The starting design is a nanobody modelled against a bacterial amidohydrolase, with its framework, CDR2 and CDR3 lying across a patch of helices and loops.

Target sequence: MAQKPQFYPEEIERLRQAWQEMMQRRSEGIGSAWGDHYKLVAILRDCGVDAEFESSSQVENYVEHVITYGEAPDIY

Starting nanobody: DVQLVESGGGLVQPGGSLRLSCAASGRTLSNYAVGWFRQAPGKEREFVVAINSNGNTDDAVSLEGRFTISRDNAKNTVYLQINSLRPEDTAVYYCASGEETGTDGFWLLSPDDYWGQGTLVTVSS

Predicted complex (target, then binder):
């Protein structure tokens, strides 16, 4: 199985910006659930993450952990 | 083998319309999520619109409803209707299909999803 990738500062910043844009759209009531989650997952794939996600919550938990701690979560 | 083949791209004038097609073989699209994505020169691929097996759709709000997805089950084909075309819509358009998640009914992207080769839409300025 693929090893969890290390995250570089620029990768974390890409995720943080996408996260902030998603949260801003939600606060305005105009978010697109599929579009916002697609963007988060696409950045993760670019970073070398090949984890399988079973829910939108798993995607968000994963990304929030990375932008907060700089590393992939053990459980998401 | 699952194959997705996009068609219908071309050169159009601003304000025009196009319909793109995504014909599938090896998979009955009505049982899966299908979505349209695009990648403009020098930009990241972005989500446009998707439809799930129940017929529910979701589209990127920034596109202001100009992009509509539909499905013809008899032809195993999904369409993208693009109206009021703008130069910034110039991109390669891809269709993709994958399994819906069992927990919230959304299509969450997976490395195992199938993607077409893309069809180019050019909107002249």
């Amino acid at each position: 199985m693929a090893q969890k990738p290390q995250f570089y500062p620029e990768e974390i910043e890409r995720l943080r910006q996408a996260w902030q844009e998603m949260m801003q759209r939600r606060s305005e009531g105009i978010g697109s659930a599929w579009g916002d989650h697609y963007k988060l997952v696409a950045i993760l794939r670019d970073c070398g993450v090949d984890a399988e996600f079973e829910s939108s919550s798993q995607v968000e938990n994963y990304v929030e952990h990375v932008i907060t701690y700089g590393e992939a979560p053990d459980i998401y | 083998d699952v194959q997705l083949v996009e068609s219908g791209g071309g050169l159009v004038q601003p304000g025009g319309s196009l319909r793109l097609s995504c014909a599938a073989s090896g998979r009955t699209l009505s049982n899966y999520a299908v979505g349209w994505f695009r990648q403009a020169p020098g930009k990241e691929r972005e989500f446009v619109v998707a439809i799930n097996s129940n017929g529910n759709t979701d589209d990127a709000v920034s596109l202001e409803g100009r992009f509509t997805i539909s499905r013809d089950n008899a032809k195993n084909t999904v369409y993208l209707q693009i109206n009021s075309l703008r130069p910034e819509d110039t991109a390669v358009y891809y269709c993709a299909s994958g399994e819906e998640t069992g927990t919230d009914g959304f299509w969450l992207l997976s490395p195992d999803d199938y993607w077409g080769q893309g069809t180019l839409v050019t909107v002249s300025s």

Numbering runs sequentially along each chain, without an antibody scheme. Binder F47, A50, N52, D58 and F106 gather around target W34, while binder F37, F47 and L109 meet target Y38. Framework E44 forms a salt bridge with target R14, and CDR3 reaches the target loop around E54. Every structure and binding effect here comes from computation, not experiment. Each design is made from the baseline, the best design so far, and compared with it.

## Design 1

A50 in CDR2 rests against target W34. In CDR3, G105 grazes that tryptophan and P111 grazes target R45. Are A50→L, G105→V and P111→T together harmful or helpful?

Prediction: Neither, apparently, so the baseline stays. L50 still meets target W34, and V105 hydrogen-bonds to it through its backbone, but binder N52 loses touch with it. Gains and losses may cancel.

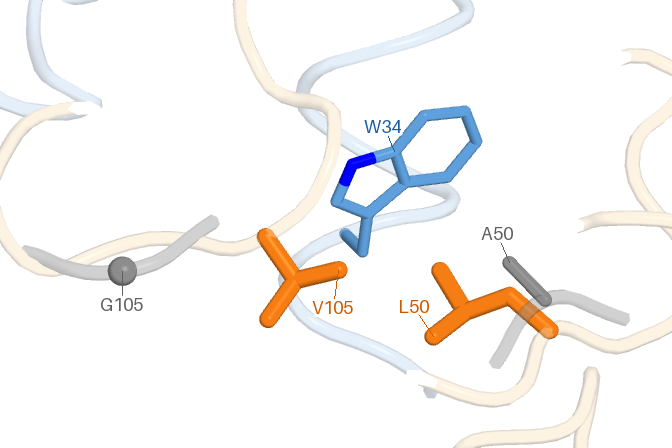
A50→L and G105→V beside target W34, with old side chains gray, new ones orange and target residues blue. Throughout, dashed lines are the polar contacts of just the one model drawn; the text goes by what most predictions agree on, which may be fewer bonds.

## Design 2

D58 in CDR2 hydrogen-bonds to target S32 and the backbone of A33 and W34. Claim: D58→I makes a better binder. Agree or disagree?

Prediction: Disagree; it binds worse, with no reliable pose. Isoleucine's side chain cannot form those hydrogen bonds, which probably explains the loss.

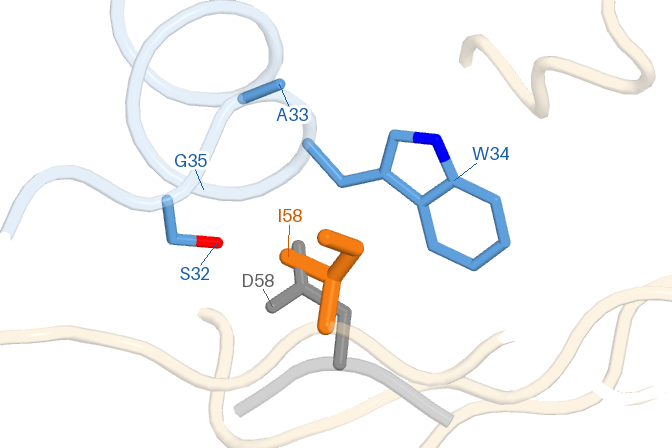
D58→I beside target S32, A33, W34 and G35.

## Design 3

In CDR3, D104 touches target S55 and hydrogen-bonds to S56, while D112 has no lasting contact. How would you summarise the effect of D104→E with D112→T?

Prediction: Essentially unaltered binding, and neither mutation is kept. E104 retains the charge and a hydrogen bond to target S56, and T112 stays unengaged, which may be why little changes.

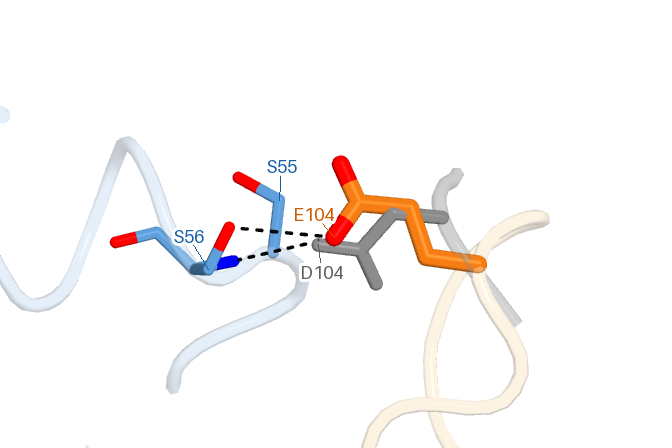
D104→E beside target S55 and S56.

## Design 4

In CDR3, G102 makes no stable contact and W107 only brushes target W34. Before you order G102→S with W107→Y, do they hurt binding?

Prediction: No, they help, and both enter the baseline. Y107 settles against target W34, while S102 stays unengaged. Binder T101 gains a hydrogen bond to the target E54 backbone and binder W115 meets target Y38, though some other contacts lapse. CDR3 may sit better, but neither mutation can be credited alone.

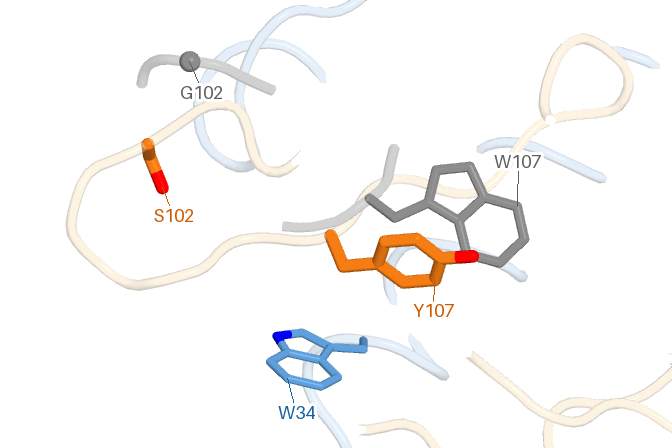
W107→Y and G102→S, shown with target W34.

## Design 5

Binder D58 lies against target S32 and W34, hydrogen-bonding to S32 and the backbone of A33 and W34. In which direction does D58→Q push binding?

Prediction: Upward, and Q58 joins the baseline. Its contacts are the same, so they do not explain the gain. Given isoleucine's result, this position seems to need hydrogen bonding but no negative charge.

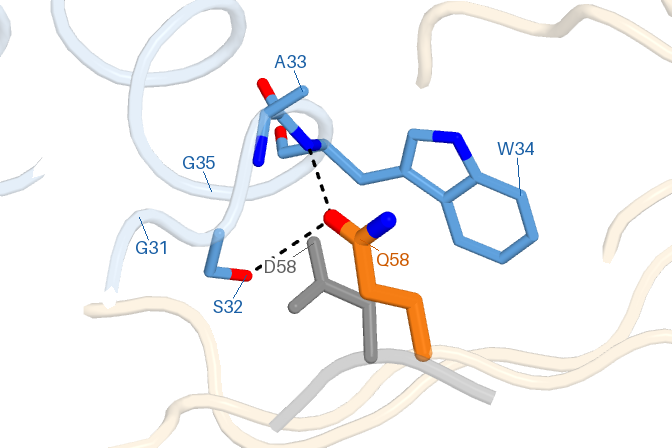
D58→Q beside the target stretch from G31 to G35.

## Design 6

In this baseline's CDR3, D104 has no lasting contact, F106 touches target S56 and L108 touches target H37. Is the binder improved by D104→G, F106→P and L108→F?

Prediction: It appears so, and all three carry forward. The nanobody shifts: P106 meets target W34, G104 grazes it, and F108 has no steady partner. Framework R45 hydrogen-bonds to target Y38, and binder L109 gains packing against target Y38 and V41, while binder Y107 leaves target W34. Flexible glycine and rigid proline may reshape the loop, though their contributions are not isolated.

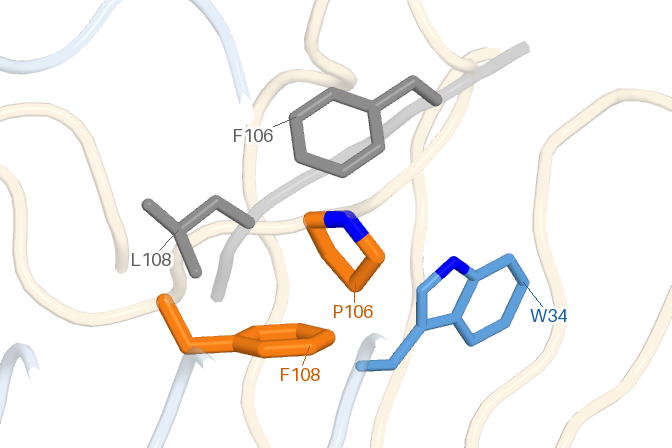
F106→P and L108→F with target W34, the old binder overlaid on the new pose.

## Design 7

Binder N52 touches target W34, and binder Q58 hydrogen-bonds along target S32 to W34. Binder Y107 now lies against target F53 and V59 and bonds to the backbone of S55 and S56. Are N52→F, Q58→Y and Y107→S harmful or helpful?

Prediction: Very harmful, apparently, and no convincing pose emerges. Added rings may crowd target W34, while serine probably cannot span tyrosine's contacts.

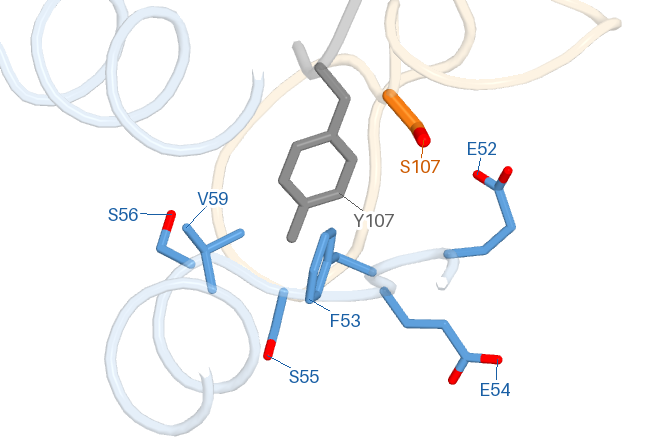
Y107→S overlaid on the baseline pose, near target F53, S55, S56 and V59.

## Design 8

Binder A50 rests on target W34, which binder G105 brushes. Claim: A50→I with G105→R beats the baseline. Agree or disagree?

Prediction: Disagree; it binds far worse and cannot be placed reliably. Design 1 tolerates larger residues at both positions, so size alone is an incomplete explanation. Isoleucine's branching, arginine's length and charge, or the altered CDR3 could matter.

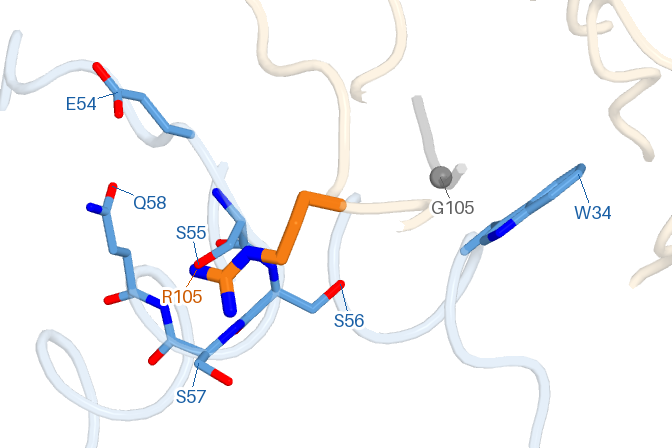
G105→R overlaid on the baseline pose, near target W34 and target E54 to Q58.

## Design 9

Binder T101 touches target E54 and S55, binder S102 pairs backbone to backbone with target E54, and binder P106 meets target W34. What do T101→V, S102→Y and P106→L mean for binding?

Prediction: Greatly reduced binding, without a dependable pose. The mutations may disturb the CDR3 shape that reaches both target patches, but their effects cannot be separated here.

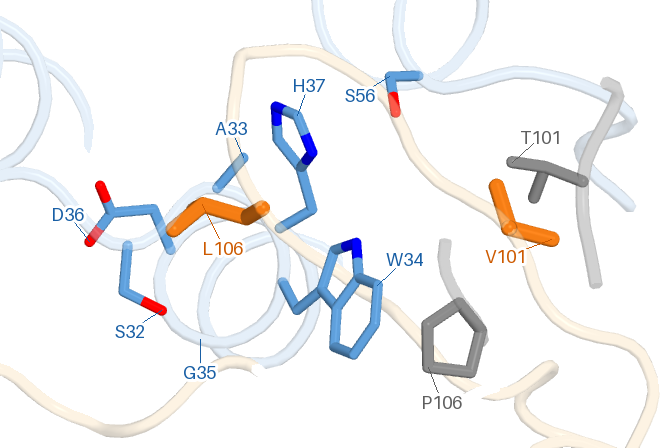
P106→L and T101→V overlaid on the baseline pose, with target S32 to H37 and S56.

## Design 10

N52 in CDR2 sits against target W34. Before N52→L goes on the order sheet, does it hurt binding?

Prediction: Yes, binding suffers badly. L52 still touches target W34, and binder Q58's hydrogen bond to target S32 moves to that residue's backbone. These small changes hardly explain the loss; asparagine's polarity or flat amide may matter.

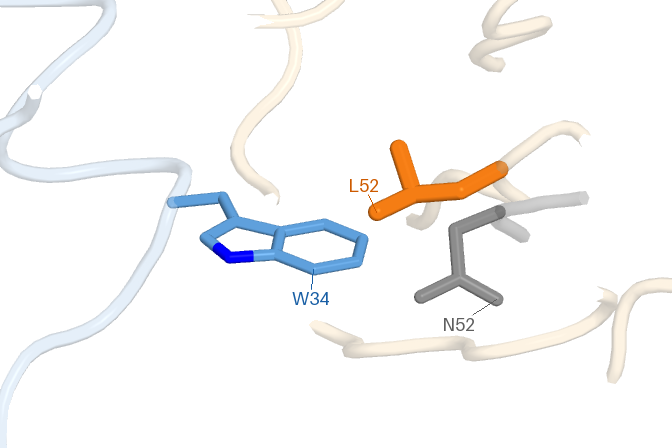
N52→L beside target W34.

## Design 11

Binder Q58 hydrogen-bonds along target S32 to W34, and binder G105 skims that tryptophan. Which way do Q58→F and G105→V push binding?

Prediction: Sharply downward, leaving the pose uncertain. Phenylalanine cannot replace glutamine's hydrogen bonds, a plausible cause that echoes design 2, although V105 may contribute.

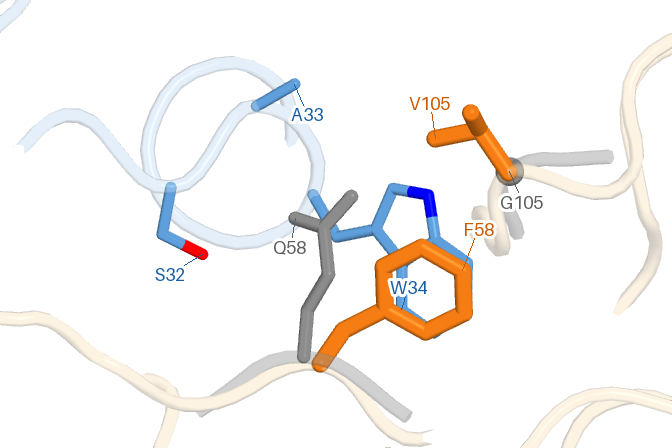
Q58→F and G105→V overlaid on the baseline pose, near target S32, A33 and W34.

## Design 12

P106 in CDR3 leans on target W34. Is the binder improved by P106→L alone?

Prediction: It appears not; binding worsens greatly. L106 touches target A33 instead of W34. Proline probably suits this version of the loop by restraining the backbone while presenting its ring to the tryptophan. This mutation could also account for design 9.

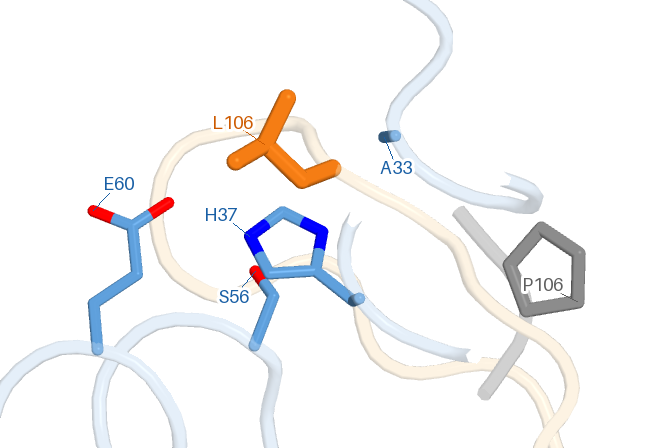
P106→L with target A33, H37, S56 and E60, the old binder overlaid on the new pose.

## Design 13

The backbone of binder S102 hydrogen-bonds to that of target E54. Is S102→H harmful or helpful?

Prediction: Neither, apparently, so S102 stays. H102 trades the hydrogen bond for packing against target E54, perhaps an even exchange.

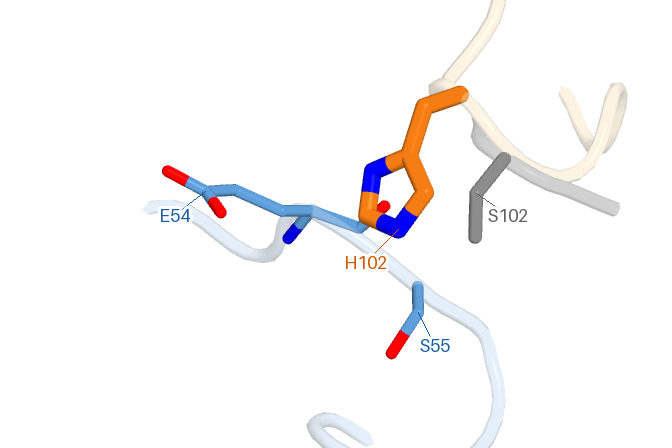
S102→H beside target E54 and S55.

## Design 14

Binder Q58 bonds along target S32 to W34. In CDR3, Y107 engages target F53, S55, S56 and V59, and S110 hydrogen-bonds to target E52. Claim: Q58→V, Y107→N and S110→K improve on the baseline. Agree or disagree?

Prediction: Disagree; it binds far worse. In a shifted pose, V58 keeps only its packing against target W34, N107 disengages and K110 merely grazes target F53. Framework R45 also loses its bond to target Y38. Such widespread loss of hydrogen bonds likely explains the drop.

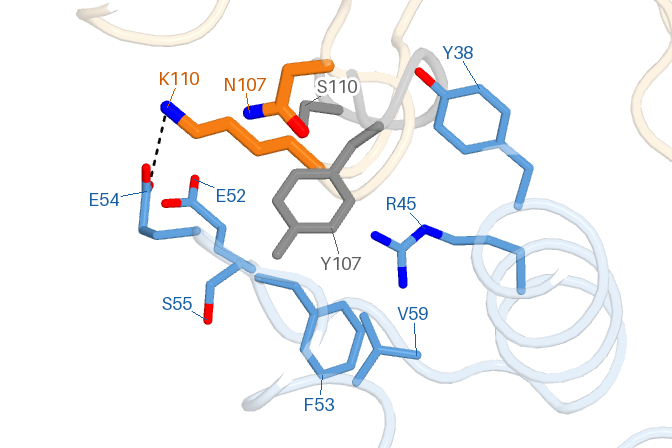
Y107→N and S110→K near target Y38, R45, E52 to S55 and V59.

## Design 15

Binder A50 rests on target W34. In CDR3, T103 brushes target S56 and G104 brushes target W34. How would you summarise A50→F, T103→Q and G104→W together?

Prediction: Greatly reduced binding, with no trustworthy pose. The large rings may overfill the space around target W34, and losing glycine may strain the loop.

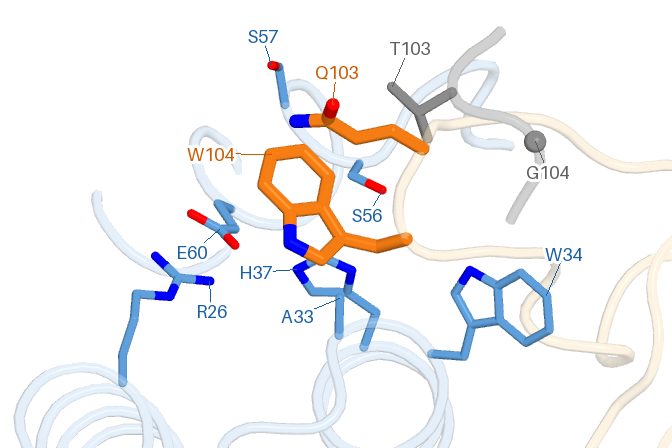
G104→W and T103→Q overlaid on the baseline pose, near target A33, W34, H37 and S56.

## Design 16

Binder A50 touches target W34. L109 in CDR3 nestles among target Y38, V41 and A42, its backbone bonding to target R45. Before you order A50→L with L109→Y, do they hurt binding?

Prediction: Yes, severely, and no clear pose remains. Tyrosine may be too bulky for leucine's place on the helix. L50 is tolerated in design 1, but among different neighbours, so it cannot be ruled out.

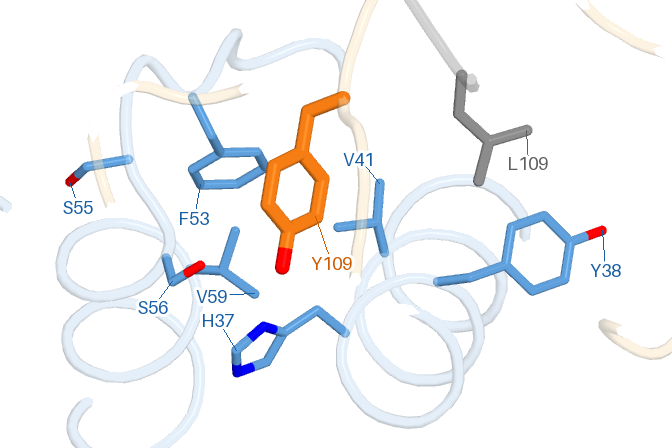
L109→Y overlaid on the baseline pose, near target H37, Y38, V41 and F53.

## Design 17

Binder N52 meets target W34, and binder L109 covers target Y38, V41 and A42. In which direction do N52→Y and L109→A push binding?

Prediction: Steeply downward, with no reliable placement. Tyrosine may crowd the tryptophan, while alanine probably leaves the helix poorly covered; either could be responsible.

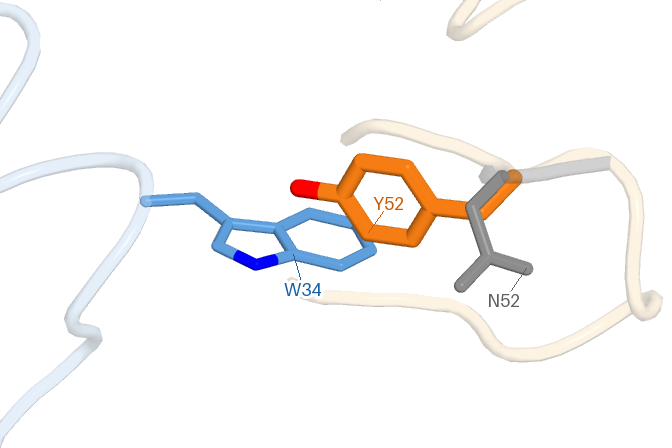
N52→Y overlaid on the baseline pose, beside target W34.

## Design 18

Y107 in CDR3 lies against target F53 and V59 and hydrogen-bonds to the backbone of target S55 and S56. Is the binder improved by Y107→K?

Prediction: It appears so, and K107 is kept. It lies along target E54 and forms a salt bridge with it. Binder F108 also gains contact with target Y38, and binder L109 with target R45. Complementary charge and added helix packing probably outweigh the lost tyrosine contacts.

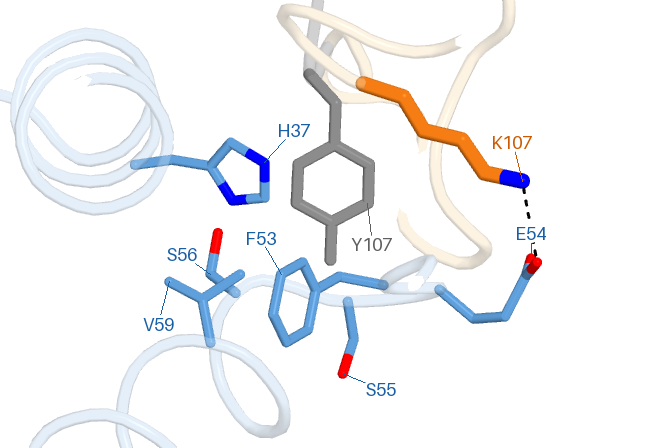
Y107→K near target H37, F53 to S56 and V59.

## What this target wants

Design 18 is the best overall and is predicted to bind far better than the start, with a confidently modelled interface. It carries D58→Q, G102→S, D104→G, F106→P, W107→K and L108→F.

Final sequence: DVQLVESGGGLVQPGGSLRLSCAASGRTLSNYAVGWFRQAPGKEREFVVAINSNGNTQDAVSLEGRFTISRDNAKNTVYLQINSLRPEDTAVYYCASGEETSTGGPKFLSPDDYWGQGTLVTVSS

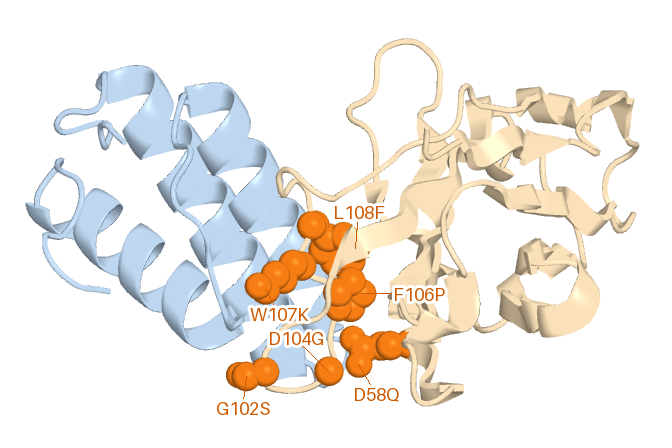
The whole final complex, with the target pale blue, the binder pale orange and side chains that differ from the start as orange spheres.

The predictions favor surrounding target W34 with framework F47 and compact binder residues: alanine at 50, asparagine at 52 and proline at 106. At binder position 58 they favor glutamine, hydrogen-bonding to target S32 and the adjoining backbone. The target helix around Y38 suits hydrophobic binder residues F37, F108 and L109, supported by polar contacts from framework E44 and R45, although no framework mutation is tested. Target E54 suits a lysine at binder position 107, while position 102 accepts serine or histidine.

The predictions argue against hydrophobic replacements at binder position 58 and against leucine at 52 or 106. Less certainly, since the evidence comes from combined mutations, they also discourage adding bulk around target W34 or making binder position 109 much larger or smaller.